# Editing an antibody against an acyl carrier protein

This site on an acyl carrier protein from Actinomycetes posed a mixed chemical problem. Its helices displayed a tryptophan and other nonpolar side chains among acidic groups, which are costly to strip of water. An antibody Fv had to accommodate both.

Target sequence: MYDQIKHLLVSAFHVDVAEVAPEASLEDLGLDSLDIVELAWALETELRVRITDDELAELQQVSAIVQLAQERAANVV

Starting antibody: VH: QVQLVESGGGVVQPGGSLRLSCAASGFTFSNSAMHWVRQVPGKGLEWVAIIGRRGGLKYYADSVQGRFTISRDNSKKTLFLRMNSLRAEDTAVYYCAKFNSGLKVIDYWGQGTLVTVSS VL: DIQMTQSPSTLSASVGDRVTITCRASQGIDDYLAWYQQKPGKAPKLLIYKASSLWSGVPSRFSGSGSGTEFTLTITSLQPEDFATYYCQQNLFLPTFGQGTKVEIK

Here is the predicted structure of the unmutated complex.
Amino acid sequence: MYDQIKHLLVSAFHVDVAEVAPEASLEDLGLDSLDIVELAWALETELRVRITDDELAELQQVSAIVQLAQERAANVV
Amino acid sequence: QVQLVESGGGVVQPGGSLRLSCAASGFTFSNSAMHWVRQVPGKGLEWVAIIGRRGGLKYYADSVQGRFTISRDNSKKTLFLRMNSLRAEDTAVYYCAKFNSGLKVIDYWGQGTLVTVSS
Amino acid sequence: DIQMTQSPSTLSASVGDRVTITCRASQGIDDYLAWYQQKPGKAPKLLIYKASSLWSGVPSRFSGSGSGTEFTLTITSLQPEDFATYYCQQNLFLPTFGQGTKVEIK
């Protein structure tokens, strides 16, 4: 899950791969509120995980987002 | 004022290709995700594709996946839809639509361009 | 995969009538719902965003309500220019539209 989200941040949002770390916030990676809406779409479409832009804005930290994504992916039958 | 002007529609045979353009003005084009939405005459609206503001995210409806390609040129404020392997069911008016991220809604639509796929 | 179901498909009404159109989402979408008006031969126009917020320039006779899975568009006094097709659309994730409701002259 972490590597999938990392790949998404780098490929779709042009985040520097060296700056992606579990403790990094979306703000630290240069994502603004416009990017966060698009990140929510990407998580649903590419990873089949529904996390809203409001939830992403609240969590911010990559590790927290990865944890929530793992929980919601595990609940998909 | 926000303006979206589609062009490139026309009549094409099944299996053919067509490229639609949408010229945008009156807003910061590079801050908006953009959609293509289509409508068969006399029918409802069907979402076709989205492209993210930076051009890195591209998603398609299942009905067009693998046949259509959305793209954008932010320096020219232009949205594109390349349509390959066209089928009769792709006959529709194609709308360019602007996404407002702050309000999380499509706020403006172009007037559309008609694509007719017939033999 | 969020399906939007509108009812009714067609509604006949007279000028001055109160009309109500409903929209149901296949799963919870909070208040991420928009309503559009489309007249024949014209592009759709935004009426309502965030389930209940009126878009700029939209007459106050239009109102939206609901949250979660059930939503309503109400026109309190139908005018001649309101005969059109109305679409709901969810935008919690990638957009999906309802099938539309055609409001016709009785």
């Amino acid at each position: 899950m972490y590597d999938q989200i990392k790949h998404l941040l780098v490929s779709a949002f042009h985040v520097d791969v060296a700056e992606v770390a579990p403790e990094a916030s979306l703000e630290d990676l240069g994502l603004d509120s416009l990017d966060i809406v698009e990140l929510a779409w990407a998580l649903e479409t590419e990873l089949r995980v529904r996390i809203t832009d409001d939830e992403l804005a609240e969590l911010q930290q990559v590790s927290a987002i990865v944890q929530l994504a793992q929980e919601r992916a595990a609940n998909v039958v | 004022q926000v303006q979206l002007v589609e062009s490139g529609g026309g009549v094409v045979q099944p299996g053919g290709s067509l490229r639609l353009s949408c010229a945008a003005s009156g807003f910061t084009f590079s801050n908006s995700a953009m959609h293509w939405v289509r409508q068969v005459p006399g029918k409802g609206l069907e979402w076709v594709a989205i492209i993210g503001r930076r051009g890195g995210l591209k998603y398609y409806a299942d009905s067009v996946q693998g046949r259509f390609t959305i793209s954008r040129d932010n320096s020219k404020k232009t949205l594109f839809l390349r349509m390959n392997s066209l089928r009769a069911e792709d006959t529709a008016v194609y709308y360019c639509a602007k996404f407002n991220s702050g309000l999380k809604v499509i706020d403006y639509w172009g007037q559309g361009t008609l694509v007719t796929v017939s033999s | 995969d969020i399906q939007m179901t509108q009812s009714p498909s067609t509604l006949s009404a007279s000028v001055g009538d109160r009309v109500t159109i409903t929209c149901r989402a296949s799963q919870g979408i909070d208040d991420y719902l928009a309503w559009y008006q489309q007249k024949p031969g014209k592009a759709p126009k935004l009426l309502i965003y965030k389930a209940s917020s009126l878009w700029s320039g939209v007459p106050s006779r239009f109102s939206g309500s609901g949250s979660g899975t059930e939503f309503t568009l109400t026109i309190t006094s139908l005018q001649p220019e309101d005969f059109a097709t109305y679409y709901c659309q969810q935008n919690l994730f990638l957009p999906t539209f309802g099938q539309g409701t055609k409001v016709e002259i009785k």

Every structure and binding outcome here came from computation, and none from measurement. Antibody residues carry HC (heavy chain) or LC (light chain), and unprefixed residues belong to the target. Numbering runs sequentially along each chain. Each step was built on, and compared with, the best design so far, called the reference.

## HC Arg54 to Gln

HC Arg54, in CDR-H2, formed a salt bridge with the target's Asp35. Replacing it with Gln was predicted to be deleterious. The glutamine only grazed His14 and Asp35, so the missing charge pair probably explained the loss.

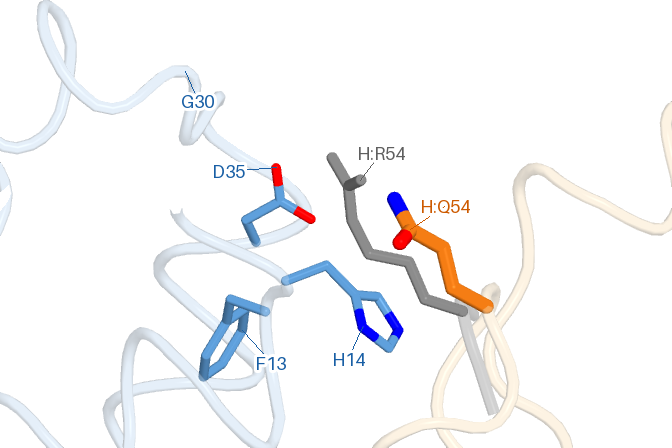
HC Arg54 to Gln near His14 and Asp35, with the old side chain gray, the new one orange and target residues blue. Only one of the repeated predictions is pictured each time, with dashes for its possible hydrogen bonds; the discussion ignores those that don't recur across predictions.

## HC Arg53 to Asn and HC Arg54 to Gly

This step replaced both neighboring arginines. HC Arg53 paired with Asp32 and Asp35 and lay against Leu34 and Glu38. The calculation strongly disfavored the double edit. HC Asn53 kept Leu34 and a backbone hydrogen bond to Glu38, while HC Gly54 made no lasting contact. Both aspartates lost their salt bridges, a likely source of the penalty.

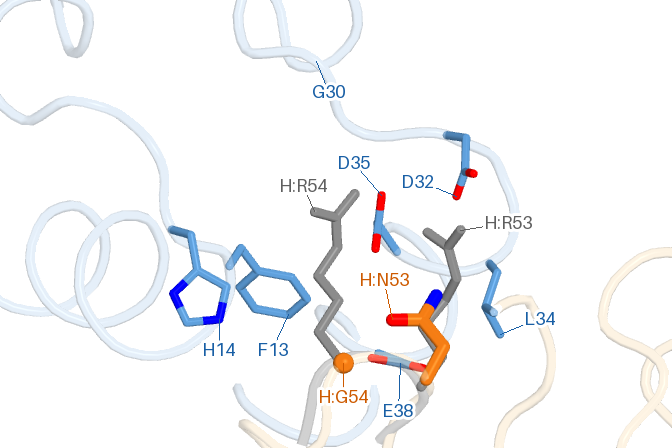
HC Arg53 to Asn and HC Arg54 to Gly, near Asp32, Leu34, Asp35 and Glu38.

## HC Tyr59 to Asn

HC Tyr59, also in CDR-H2, covered Trp41, Ala42, Thr45 and Glu46, hydrogen bonding to the last. Asn here was expected to hurt. It scarcely reached Thr45 and Glu46, apparently being too short to span this stretch of helix.

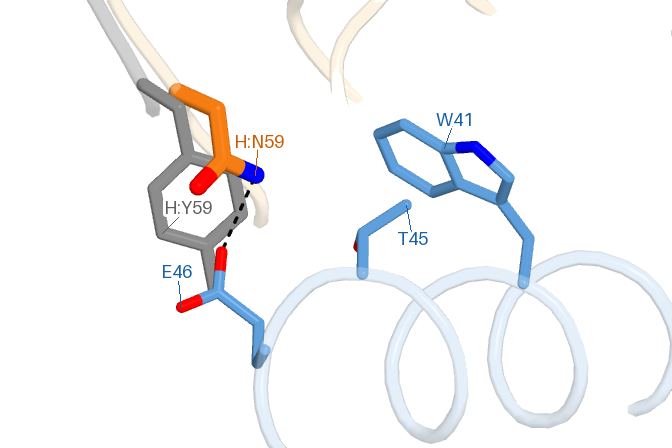
HC Tyr59 to Asn near Trp41, Thr45 and Glu46, with the old binder overlaid on the new pose.

## HC Leu57 to Pro and HC Phe99 to Glu

HC Leu57 in CDR-H2 rested on Ala12, Phe13 and Glu38, and HC Phe99 in CDR-H3 on Val37 and Trp41. Changing both was predicted to be severely damaging. The proline lost Ala12, and the glutamate only brushed Trp41. Exchanging a ring for a negative charge plausibly suited this acidic target poorly, though the proline may have shared the blame.

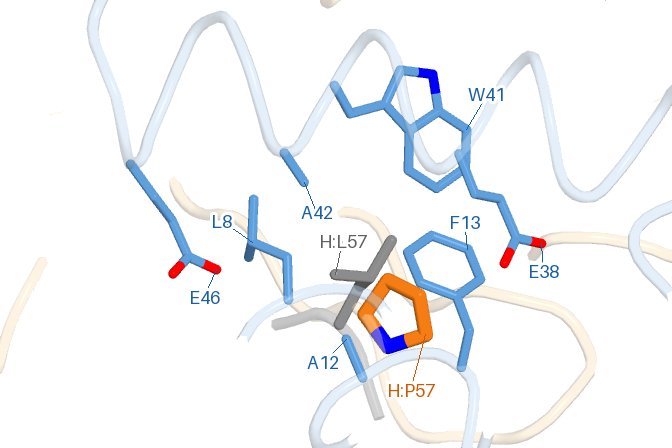
HC Leu57 to Pro near Ala12, Phe13 and Glu38.

## HC Arg54 to His and HC Tyr59 to Gln

These edits replaced an Asp35 salt-bridge partner and the ring lying between Trp41 and Glu46. The pair was disfavored by the calculation. HC His54 hydrogen bonded to Asp35, while HC Gln59 touched Thr45 and bonded to Glu46. Hydrogen bonds alone seemed a poor substitute for charge and broad packing.

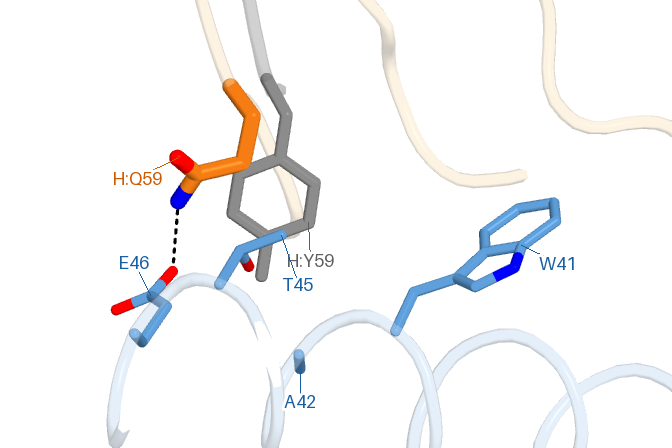
HC Tyr59 to Gln near Trp41, Thr45 and Glu46.

## HC Ala33 to Val and HC Ser101 to Pro

HC Ala33 in CDR-H1 touched Trp41, and HC Ser101 in CDR-H3 touched Leu34. Enlarging both was predicted to be deleterious. The valine added Glu38 and the proline added Val37, but HC Phe99 lost Val37 and HC Lys104 stopped packing against Asp53. The extra bulk may have displaced useful neighbors.

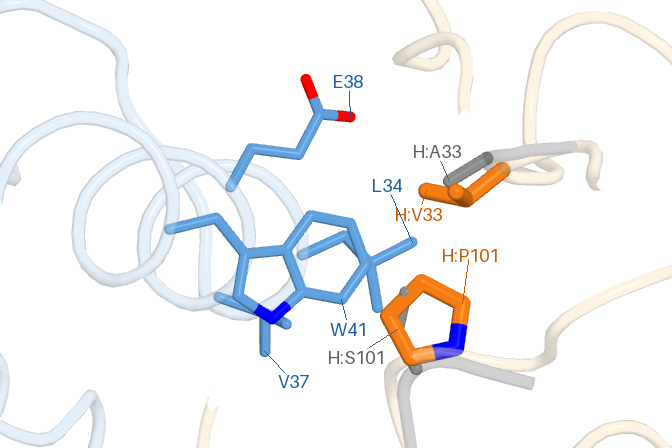
HC Ala33 to Val and HC Ser101 to Pro, near Leu34, Val37, Glu38 and Trp41.

## HC Gly52 to Pro and LC Phe93 to Lys

HC Gly52 in CDR-H2 hardly met Glu38, whereas LC Phe93 in CDR-L3 lay against Glu44, Arg50 and Ile51. The combination was expected to hurt badly. The antibody shifted: LC Lys93 kept Glu44 and made a backbone hydrogen bond to Trp41, but HC Ala33 left Trp41 and HC Leu57 left Phe13 and Glu38. Either a stiffened loop or the missing ring could have been responsible.

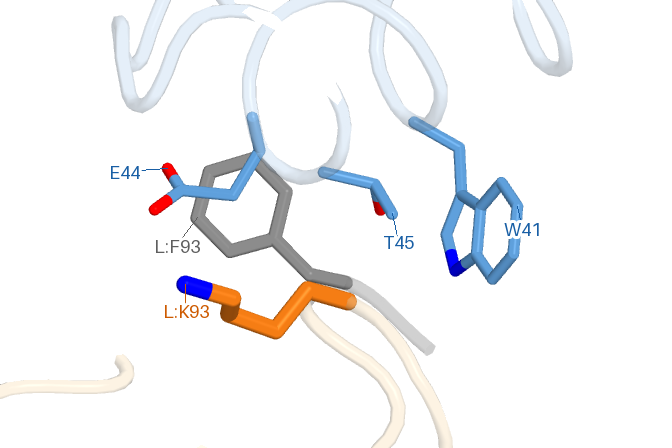
LC Phe93 to Lys near Trp41 and Glu44, with the old binder overlaid on the new pose.

## HC Leu57 to Ala and HC Ser101 to Thr

HC Leu57 spanned Ala12, Phe13 and Glu38, while HC Ser101 met Leu34. These replacements were predicted to be highly damaging. The threonine gained Val37, but the alanine kept only a faint contact with Ala12. Lost leucine packing was the likelier cause, although neither edit was tested alone.

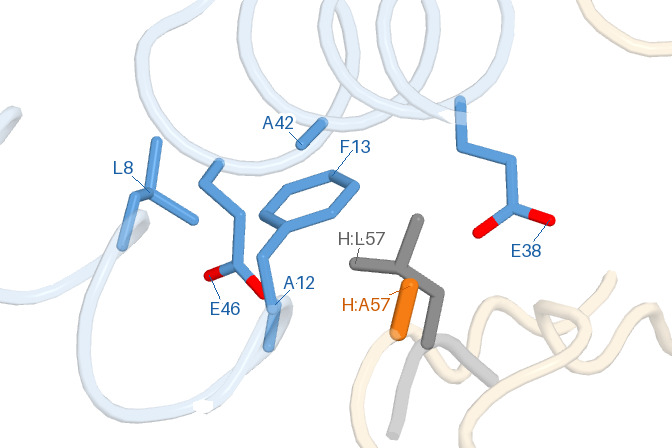
HC Leu57 to Ala near Ala12, Phe13 and Glu38.

## HC Phe99 to Tyr and LC Trp55 to Phe

HC Phe99 contacted Val37 and Trp41, while LC Trp55 in CDR-L2 had no stable target contact. The edits were predicted to be neutral and were not kept. HC Tyr99 retained Trp41 but lost Val37, and LC Phe55 remained unengaged. Preserving a ring against Trp41 probably limited the effect.

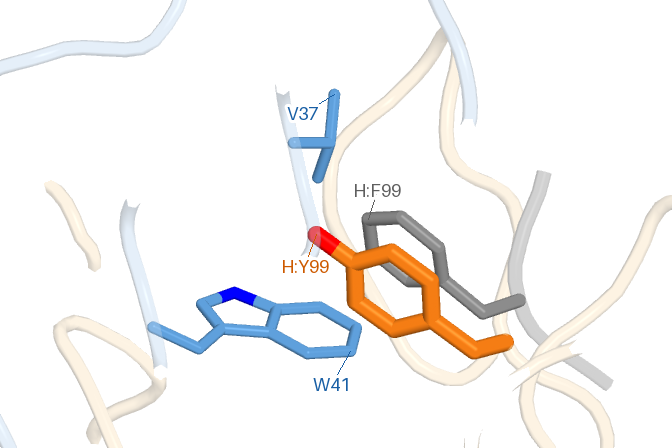
HC Phe99 to Tyr near Val37 and Trp41.

## HC Tyr59 to Ser and HC Phe99 to Tyr

Both original rings touched Trp41, and HC Tyr59 also bonded to Glu46. The calculation disfavored this pair. HC Tyr99 held Val37 and Trp41, but HC Ser59 engaged only Thr45, through packing and a hydrogen bond. Since the tyrosine had just been tolerated, the small serine was the stronger suspect.

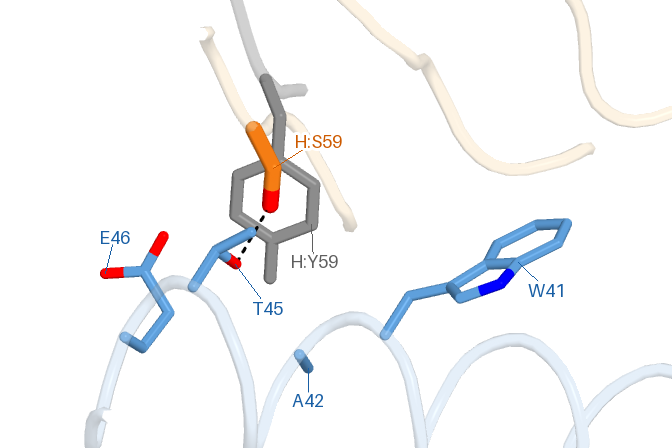
HC Tyr59 to Ser near Trp41, Thr45 and Glu46.

## HC Gly56 to Ala and LC Leu92 to His

HC Gly56 in CDR-H2 skimmed Ala12, and LC Leu92 in CDR-L3 touched Thr52. Together the edits were predicted to be beneficial, and this design replaced the starting antibody as the reference. The new methyl group settled against Ala12, LC His92 met Arg50, and HC Arg54 gained Phe13. These gains may have outweighed packing lost by HC Tyr59 and HC Phe99, but neither edit could be credited alone.

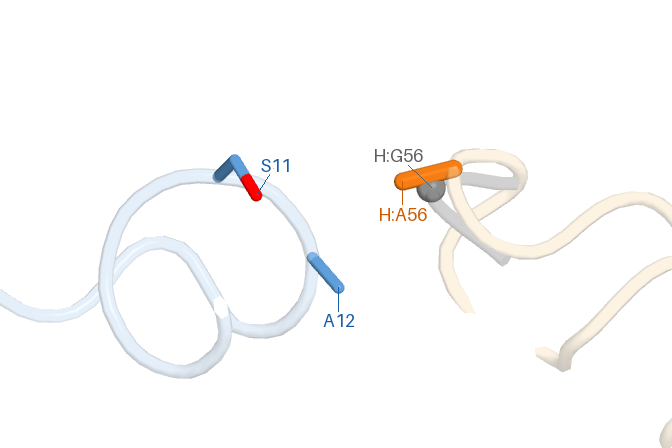
HC Gly56 to Ala near Ser11 and Ala12.

## LC Phe93 to Pro

In the new reference, LC Phe93 leaned on Glu44. Proline was predicted to be tolerated, without benefit, so the reference stood. It touched both Trp41 and Glu44, suggesting that a compact nonpolar residue could serve here too.

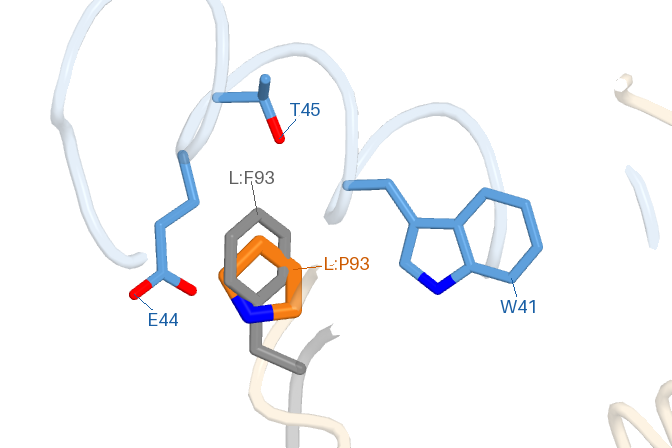
LC Phe93 to Pro near Trp41 and Glu44.

## HC Ser101 to His

HC Ser101 now sat against Val37. Histidine was favored by the calculation and carried forward. It reached Leu34, Val37 and Glu38 and hydrogen bonded to Glu38. Its ring probably suited this spot by covering nonpolar surface while offering the carboxylate a partner, a bond that neither proline nor threonine had made.

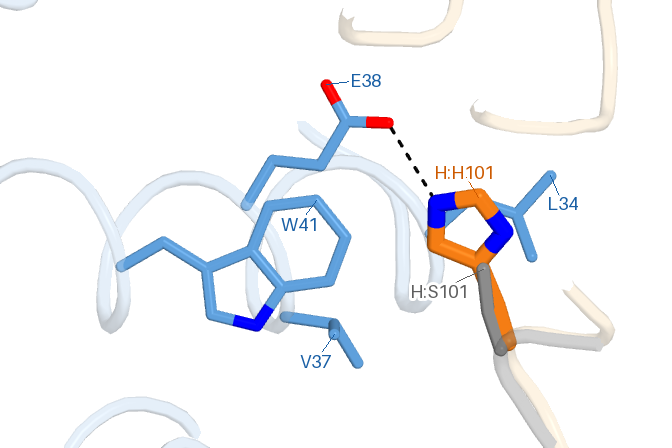
HC Ser101 to His near Leu34, Val37 and Glu38.

## HC Phe99 to Tyr and LC His92 to Pro

HC Phe99 lay against Trp41, and LC His92 against Arg50. The two edits were predicted to be advantageous, and both entered the reference. HC Tyr99 kept Trp41, LC Pro92 had no persistent target contact, and LC Phe93 moved from Glu44 to Trp41. Proline may have reshaped CDR-L3, but the contacts did not settle which edit mattered.

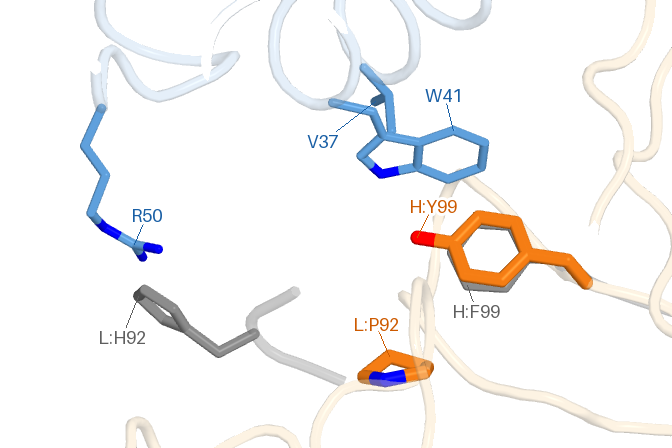
HC Phe99 to Tyr and LC His92 to Pro, near Val37, Trp41 and Arg50.

## HC Tyr59 to Lys and HC Tyr99 to Glu

HC Tyr59 contacted Thr45 and Glu46, and HC Tyr99 contacted Trp41. Swapping both rings for charges was predicted to be strongly deleterious. The lysine kept Thr45 and formed a salt bridge with Glu46, but the glutamate found no steady partner and HC Ala33 lost Trp41. The new charge pair apparently could not repay the lost packing.

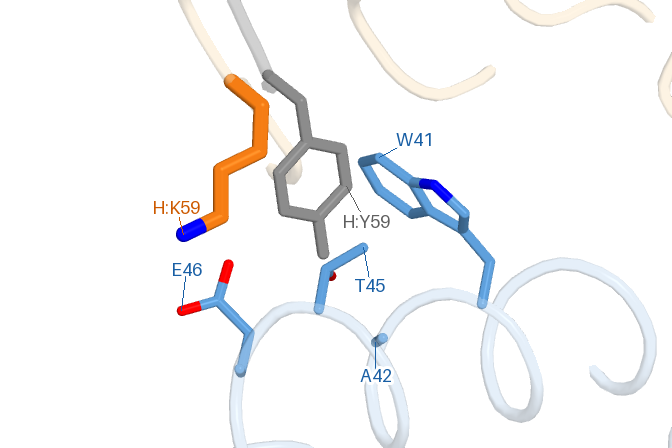
HC Tyr59 to Lys near Trp41, Thr45 and Glu46.

## HC Tyr59 to Ser

Here HC Tyr59, which lay across Thr45 and bonded to Glu46, was changed alone. Serine was expected to hurt and was not kept. It hydrogen bonded to Trp41 but gave up Thr45 and Glu46, while HC Ala33 and HC Tyr99 both lost Trp41. The tyrosine thus seemed to support its neighbors' packing as well as its own.

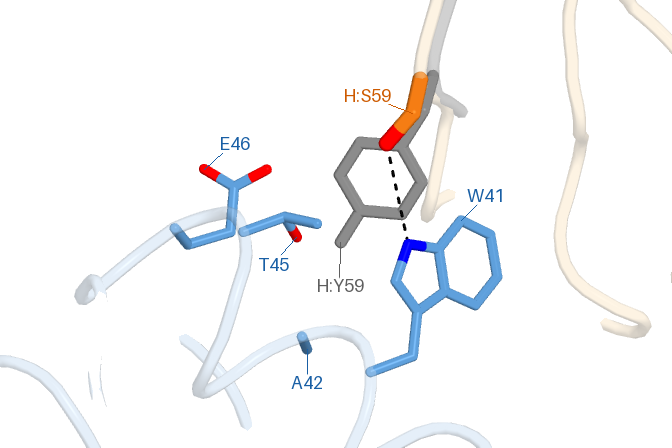
HC Tyr59 to Ser near Trp41, Ala42, Thr45 and Glu46.

## The resulting design

The best design combined HC Gly56 to Ala, HC Phe99 to Tyr, HC Ser101 to His and LC Leu92 to Pro, the last by way of histidine. The calculation favored it strongly over the start, and its interface was predicted with confidence.

Final antibody: VH: QVQLVESGGGVVQPGGSLRLSCAASGFTFSNSAMHWVRQVPGKGLEWVAIIGRRGALKYYADSVQGRFTISRDNSKKTLFLRMNSLRAEDTAVYYCAKYNHGLKVIDYWGQGTLVTVSS VL: DIQMTQSPSTLSASVGDRVTITCRASQGIDDYLAWYQQKPGKAPKLLIYKASSLWSGVPSRFSGSGSGTEFTLTITSLQPEDFATYYCQQNPFLPTFGQGTKVEIK

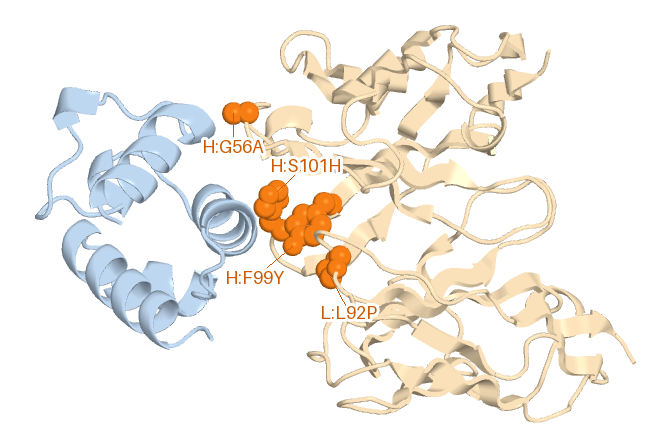
The final complex, with the target pale blue, the binder pale orange and side chains that differ from the start as orange spheres.

## What this target wants from a binder

The predictions favored an interface carried mainly by the heavy chain. Arginines at HC 53 and 54 met the acidic patch of Asp32 and Asp35. Nonpolar groups surrounded Trp41: HC Ala33, HC Ile50, an aromatic ring at HC 99, and Phe at LC 93, where Pro was also tolerated. HC Ala56 and HC Leu57 covered Ala12, though both positions were tested only in paired edits. Where nonpolar surface adjoined a glutamate, the preferred side chains were rings that could also hydrogen bond, namely HC Tyr59 at Glu46 and HC His101 at Glu38.

The predictions argued against removing the arginines or replacing HC Tyr59, even when a polar contact survived. They also disfavored combinations that shortened HC Leu57, placed glutamate at HC 99, or joined proline at HC 52 with lysine at LC 93.